# Reading a minibinder's interface with AnfO

The starting design was a 94-residue minibinder modelled against AnfO, the Fe-only nitrogenase accessory protein from Pectinatus (the sequence used may be a single domain). Its N-terminal loop ran alongside a target strand, its first helix lay across the target's helices, and the end of its third helix added further contacts. All structures here were computed, and effects on binding were inferred from those models, not measured.

Target sequence: MKIAALINNCGRTISMNESGLLLLYERQKDEQWIKIQQQKYSLENIIDAEQIRKSLKEHIRILSDCHNLLVKDGRTIYRMLFENAGYHIWRFDGPAKMVFEKIAEYDYLYHKKSKEIKIKAMTNYQPLEKDTGYYYMDIRKIMSDKGIHSSAVLMPFLKSGNFKTLELDCNHMPRWFNDILGPLHLKIQDQYTDSGILKIFITKSPARQNK

Starting binder: GISDKELSSERDLLSEDEKVMEDVLFEIAYDVIERLNKFLKENNITIKSKEDIERVVEMLRKEAEEEKDSEEKYRAENFAYYSERILPLLYPLN

A model of the two together, with the target as the first chain:
């Protein structure tokens, strides 16, 4: 079990937009944590997309198989990008080593729960092809399921674009649709059935570029 | 002991809608950042405050309002929308 931490010279956490040390610790059998790697950490005032990509790639390479990073505060684009690369960004203001055992406990429970949710989503909640390119899903069951958000099931399918039409039966309009349909070049039509079910039809926007 | 309030996962503090938004932002972030950097450079803008971010977003909205072509207007509106969400992450100002 490995944990990375951003710290100052006194071993206290620092924010992801501060300068200090990036340390990698490995857990021993007796719950002692030994430092196995150390390097300088500094923000270079990087706002260029290619420089951000290069910096992220370098930090991921250095952290190797460690997926836990402890910081004081991570309100930066770096945090978002790290999390999308599969890292957990933990926030704690204090001596970094003080929380390593708690992080190890949470990481074990998180991986177990995440695996269970993924298996359940893949086995129980998938769009069904009713005709060539025509898919149907009843998401009302997902909307009632405390363990699965509809985006976890639908986002991969919508991003694939491997459909002409997706018909959904819903309890209500998913709020997150407003944030994704534009970027994915999708459009929506909705109507209520006589029984009060909200039917949503998702299709591709006519994305003809000027030629 | 360390309480759950003192140690938190950044992502666990997000609502489900916020998690979906970040997943969308990740897919487009580099393209939006490149376009923002070009816009800031072409307009000689330096962001030093939260008010500067708000001003840039308003400039982008105004450009979208002035766009006559419906497809280009839609793209400009989307750019303004995602820039409003990315700029605070790119410039983490207090």
């Amino acid at each position: 079990m490995k944990i990375a931490a951003l710290i100052n010279n006194c071993g206290r956490t620092i924010s992801m937009n501060e300068s200090g040390l990036l340390l990698l610790y490995e857990r021993q059998k007796d719950e002692q944590w030994i430092k196995i790697q150390q390097q300088k950490y500094s923000l270079e005032n990087i706002i260029d997309a290619e420089q951000i990509r290069k910096s992220l790639k370098e930090h991921i390479r250095i952290l190797s198989d460690c997926h836990n990073l402890l910081v004081k505060d991570g309100r930066t684009i770096y945090r978002m990008l790290f999390e999308n690369a599969g890292y957990h960004i933990w926030r704690f203001d204090g001596p970094a080593k003080m929380v390593f055992e708690k992080i190890a406990e949470y990481d074990y429970l998180y991986h177990k729960k995440s695996k269970e949710i993924k298996i359940k989503a893949m086995t129980n909640y998938q769009p069904l092809e009713k005709d060539t390119g025509y898919y149907y899903m009843d998401i009302r069951k997902i909307m009632s399921d405390k363990g699965i958000h509809s985006s976890a099931v639908l986002m991969p399918f919508l991003k694939s674009g491997n459909f002409k039409t997706l018909e959904l039966d819903c309890n209500h309009m998913p709020r997150w649709f407003n944030d994704i349909l534009g970027p994915l070049h999708l459009k929506i039509q909705d109507q209520y059935t006589d029984s009060g079910i909200l039917k949503i039809f998702i299709t591709k926007s006519p994305a003809r570029q000027n030629k | 002991g360390i309480s759950d309030k003192e140690l938190s996962s950044e992502r666990d503090l997000l609502s489900e809608d916020e998690k979906v938004m970040e997943d969308v932002l990740f897919e487009i972030a580099y393209d939006v950042i490149e376009r923002l950097n070009k816009f800031l450079k072409e307009n000689n803008i330096t962001i030093k405050s939260k008010e500067d971010i708000e001003r840039v977003v308003e400039m982008l909205r105004k450009e979208a309002e002035e766009e006559k072509d419906s497809e280009e207007k839609y793209r400009a509106e989307n750019f303004a929308y995602y820039s409003e969400r990315i700029l605070p992450l790119l410039y983490p100002l207090n």

Each variant was built on the current lead and compared with it. Mutations are always in the binder.

## Charges on the first helix

The first variant changed Glu22 to Met. The glutamate formed a salt bridge with target Arg79 and lay against Met80, though close to the like-charged Glu83. This variant came out far behind in the prediction, with no reliable pose. Keeping the salt bridge probably mattered more than relieving the repulsion.

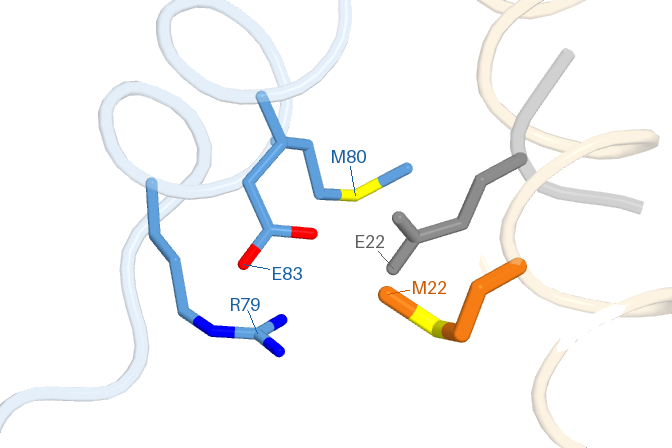
Glu22 to Met near target Arg79, Met80 and Glu83, with the old side chain gray, the new one orange and target residues blue. Here and below, any dashes link polar atoms that lie close in one sampled model; only those that persist from model to model count as bonds in the text.

Asp17 to Asn altered another salt bridge partner, this one paired with target Arg175. The prediction put it far behind, and the binder could not be placed with confidence. Asparagine keeps the shape but drops the charge, suggesting that the charge helped hold the starting pose.

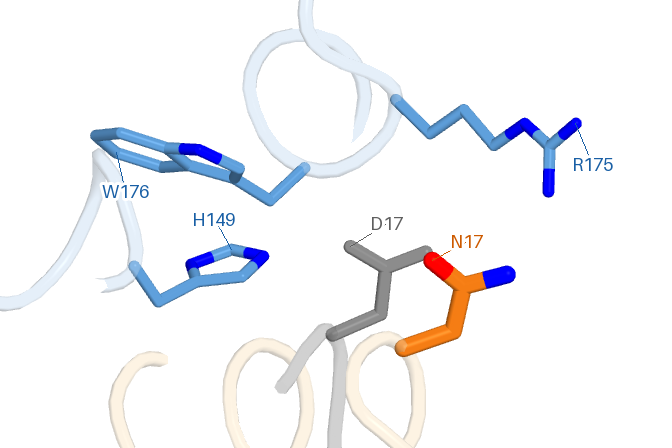
Asp17 to Asn with target His149, Arg175 and Trp176.

## The N-terminal loop and the far end of the first helix

Leu7 to Val shortened a side chain nestled among target Trp90, Val99, Lys102, Ile103 and Tyr106. It came out ahead in the prediction and became the current lead. Valine kept those neighbours and added Phe92. Binder Glu10 gained a hydrogen bond to the backbone of target Gly74, while Ile2, Asp4 and Glu6 lost contacts. The compact side chain may have let the loop settle differently into this largely hydrophobic patch.

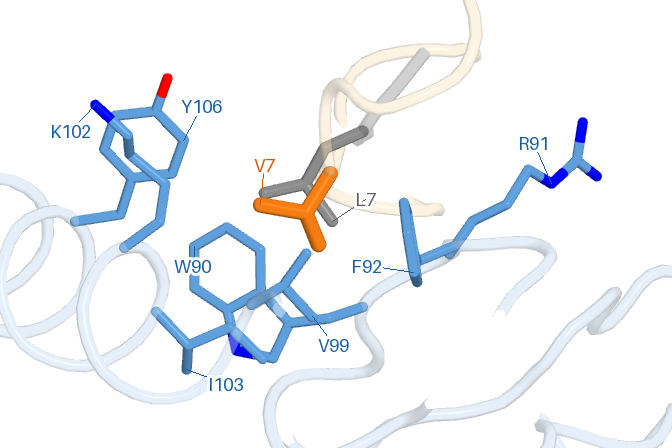
Leu7 to Val among target Trp90, Phe92, Val99, Lys102, Ile103 and Tyr106.

Asn37, which hydrogen-bonded to the backbone of target Ile47 and Ala49, was next changed to Lys. The prediction was about level, so the mutation was not kept. Lysine touched target Ile47 and made a salt bridge with Asp48, apparently trading one polar interaction for another of similar worth.

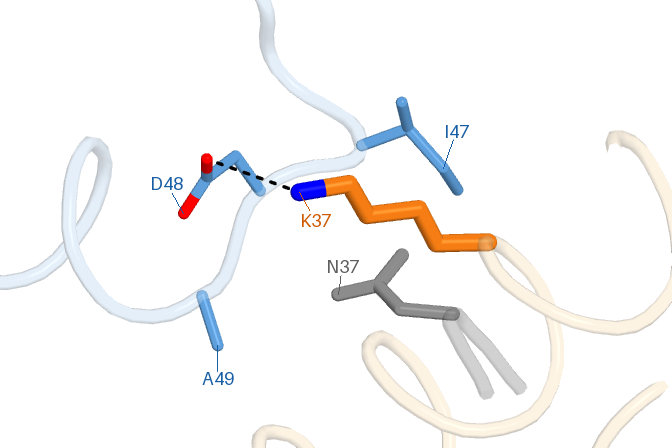
Asn37 to Lys beside target Ile47, Asp48 and Ala49.

Arg11 to Leu replaced a loop residue that only grazed target Glu83. This variant fell far behind in the prediction and yielded no trustworthy pose. So light a contact does not explain the loss, although the positive charge may have helped beside that acidic residue.

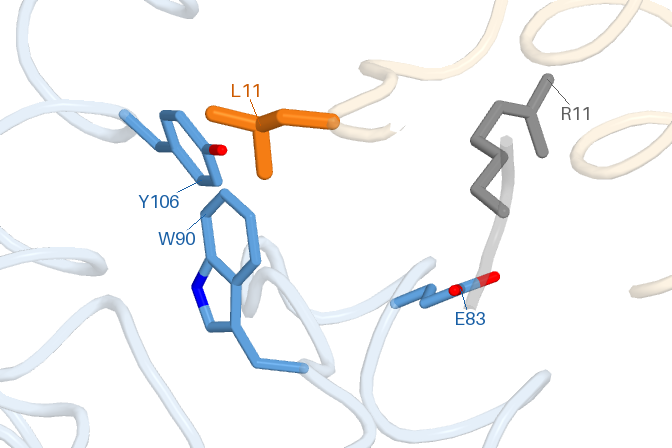
Arg11 to Leu, with the variant laid onto the earlier design's pose, near target Glu83, Trp90 and Tyr106.

## The middle of the first helix and the flanking loop

Phe26 to Ala removed an aromatic ring that rested against target Asn84. The variant came out ahead in the prediction and took over as the current lead. Alanine still reached Asn84, while binder Ser9 lost its packing with target His88. No new contact explains the gain, but the ring may have been too bulky for this spot.

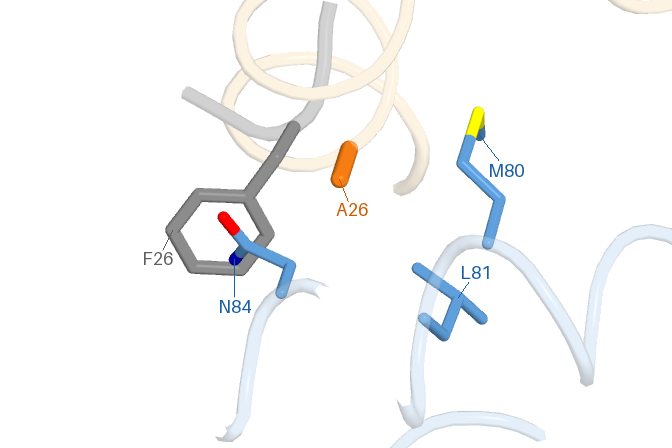
Phe26 to Ala facing target Met80, Leu81 and Asn84.

Glu6 to Ile changed a residue that brushed target Arg91 and Phe92. The prediction hardly moved, and Glu6 stayed. Isoleucine lay against target Trp90, Phe92, Val99 and Ile103, but binder Val7 lost touch with target Lys102 and Tyr106. The two side chains seemed to compete for one patch.

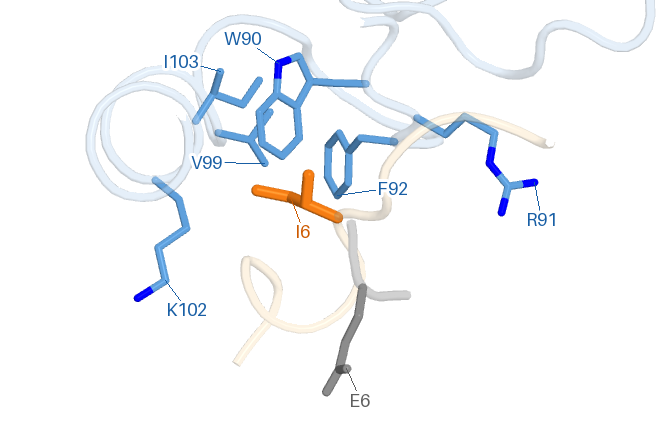
Glu6 to Ile, with the old binder laid onto the new pose, near target Trp90, Phe92, Val99 and Ile103.

Ala26 to Gly took away the methyl group touching target Asn84. This finished about even in the prediction and was set aside. Glycine only skimmed target Met80 and Asn84, so the methyl's contact probably contributed little.

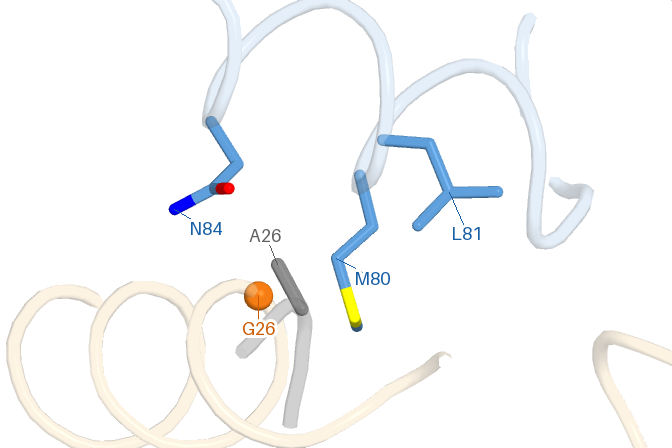
Ala26 to Gly opposite target Met80, Leu81 and Asn84.

The next variant combined Glu22 to Tyr with Val24 to Phe. Glu22 held the salt bridge to target Arg79, and Val24 lightly touched target Met155 and Asp179. The pair came out far behind in the prediction. Tyrosine met target Met80 and hydrogen-bonded to Glu83, while phenylalanine reached Lys159. The pose shifted, separating binder Tyr30 from target Ile52 and breaking the hydrogen bond from binder Asn37 to target Ile47. Neither mutation can be blamed alone, but losing the Arg79 salt bridge would fit the earlier methionine result.

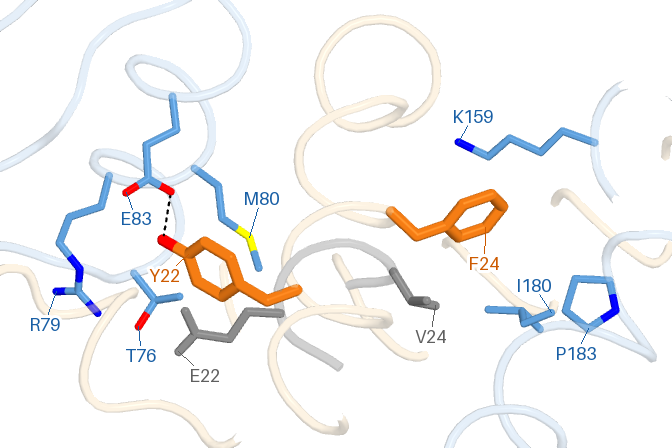
Glu22 to Tyr and Val24 to Phe, with target Arg79, Met80, Glu83, Lys159, Ile180 and Pro183.

Ala26 to Val enlarged the side chain next to target Asn84. It came out neither ahead nor behind in the prediction, and alanine remained. Valine added contact with target Met80, and binder Ser9 and Glu27 picked up target His88 and Lys159, respectively. With glycine, alanine and valine all comparable, this position seemed mainly to need something smaller than phenylalanine.

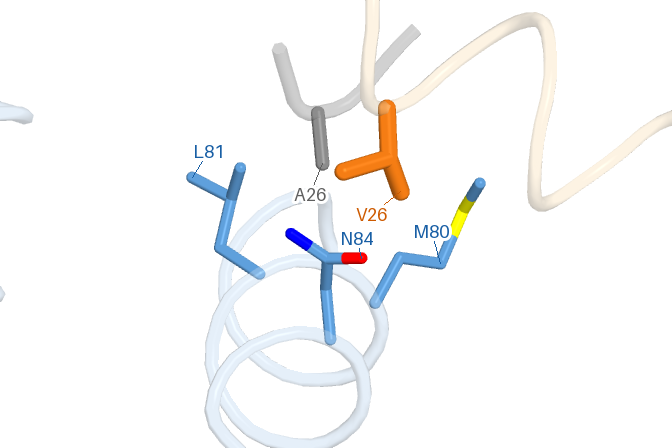
Ala26 to Val by target Met80, Leu81 and Asn84.

Asp12 to Ser changed a loop residue hydrogen-bonded to target His88. The predicted result was much the same, leaving the current lead in place. Serine made no lasting contact, while binder Ser9 settled against target His88 and Glu10 against Gly74. The hydrogen bond was apparently dispensable, or compensated by those neighbours.

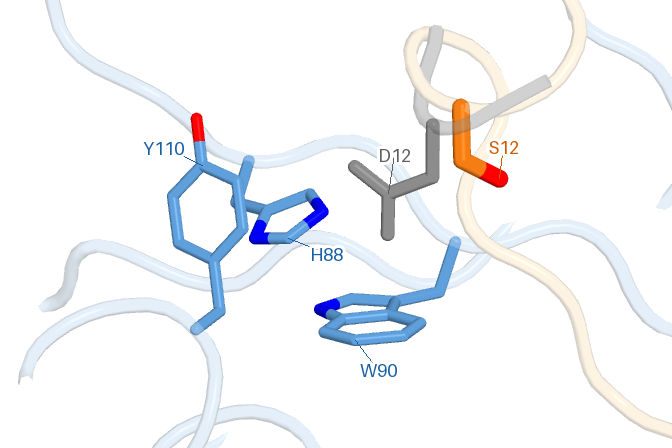
Asp12 to Ser near target His88, Trp90 and Tyr110.

## The third helix and its neighbours

Tyr81 to Pro replaced a third-helix residue in faint contact with target Asp179. The variant came out behind in the prediction. Proline had no consistent target partner. Binder Glu71 and Tyr74 found new contacts, but Leu89 lost its backbone hydrogen bond with target Ile77, Leu90 left target Ile47, and Val7 left target Tyr106. Proline lacks the amide hydrogen a helix needs, so it may have distorted the helix that positions Leu89 and Leu90.

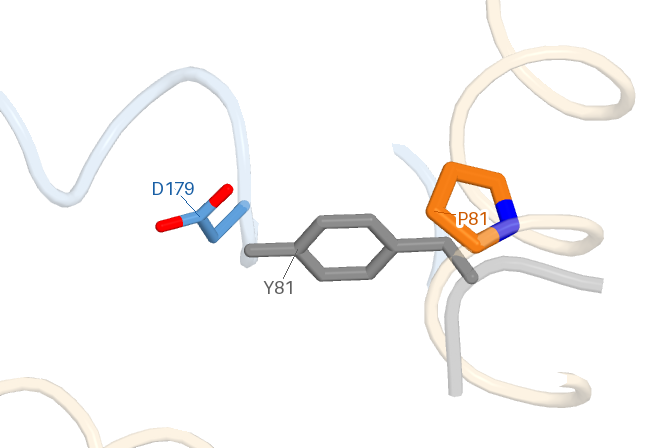
Tyr81 to Pro beside target Asp179.

Ile28 to Val and Ala29 to Ile came together in the first helix. Ile28 had no regular target contact, and Ala29 just reached target Met80 and Leu81. The prediction showed a near tie, and neither was kept. Val28 touched target Pro183 and Ile29 met Ile77. Meanwhile binder Leu89 and Leu90 gave up target Ile77 and Ile47 for backbone hydrogen bonds to Arg75, so gains and losses plausibly cancelled.

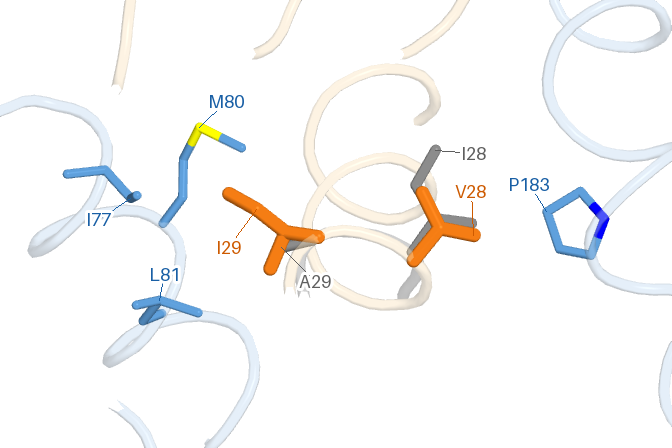
Ile28 to Val and Ala29 to Ile with target Ile77, Met80, Leu81 and Pro183.

## Along the target strand and around Asp48

Ser8 to Val was paired with Ser9 to Leu. Ser8 made a backbone hydrogen bond with target Arg91, while Ser9 hydrogen-bonded to target His88 and lay against Trp90. Together they came out ahead in the prediction, giving a new current lead. Val8 kept the backbone bond and added packing against Arg91, which binder Leu13 now also touched. Leu9 covered His88 and Trp90. Valine suits an extended backbone and leucine can bury aromatic surface, so either or both may have helped.

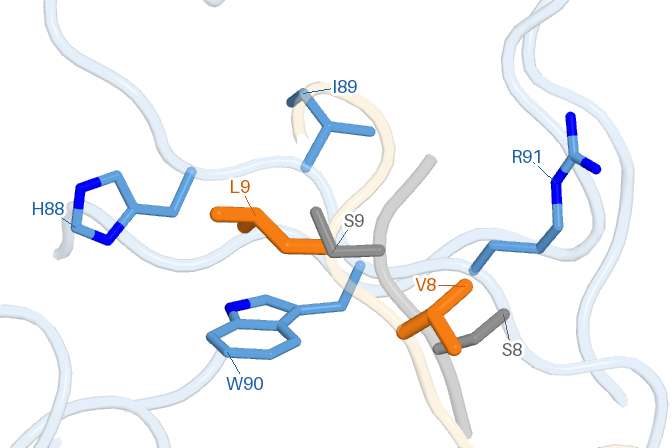
Ser8 to Val and Ser9 to Leu along target His88, Ile89, Trp90 and Arg91.

Asn37 to Lys then returned alongside Asn78 to Asp. Asn37 still bonded to the backbone of target Ile47 and Ala49, whereas Asn78 had no settled partner. The variant ran level with the current lead in the prediction and was not adopted. Lys37 formed a salt bridge with target Asp48, Asp78 with Arg208, and binder Asp17 regained its bridge to target Arg175. Exposed ion pairs may gain little over their interactions with water.

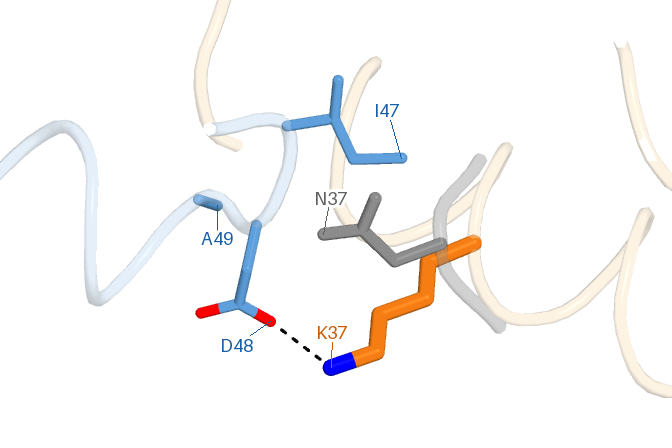
Asn37 to Lys next to target Ile47, Asp48 and Ala49.

## What AnfO wants from a binder

The best design carried Leu7 to Val, Ser8 to Val, Ser9 to Leu and Phe26 to Ala. It came out far ahead of the start in the prediction, with a confidently modelled interface.

Final binder: GISDKEVVLERDLLSEDEKVMEDVLAEIAYDVIERLNKFLKENNITIKSKEDIERVVEMLRKEAEEEKDSEEKYRAENFAYYSERILPLLYPLN

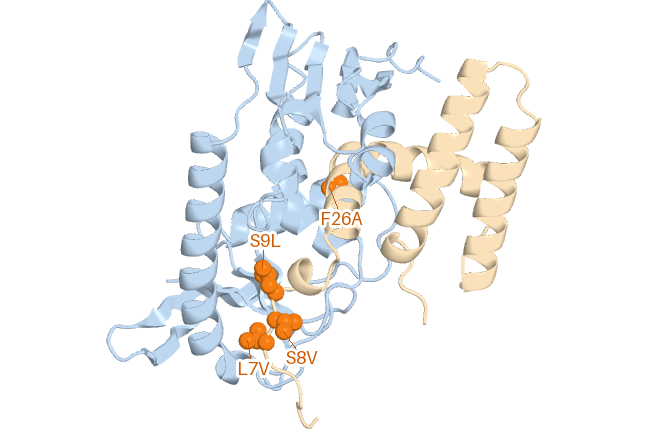
The final complex, with the target pale blue, the binder pale orange and side chains that differ from the start as orange spheres.

The predictions favored a loop running along target residues 88 to 92, with compact hydrophobic Val7 in the patch around target Trp90 and with nonpolar residues at binder positions 8 and 9. Binder Val8 and Glu10 supplied backbone hydrogen bonds, and Glu10 also paired with target Arg91.

On the first helix, they favored acidic Glu22 opposite target Arg79 and a small residue at position 26. Binder Tyr30 and Ile33 covered the surface around target Ile52, and Leu89, Leu90 and Tyr91 lay by target Ile77 and Ile47, though none of these was mutated. Position 37 accepted Asn or Lys.

The predictions argued against bulk at position 26, proline within the third helix, and removing the charge from Glu22, Arg11 or Asp17, even though the last two made no clear contact in the final model. Extra salt bridges at positions 37 and 78, or a hydrophobe at position 6 crowding Val7, brought no predicted gain.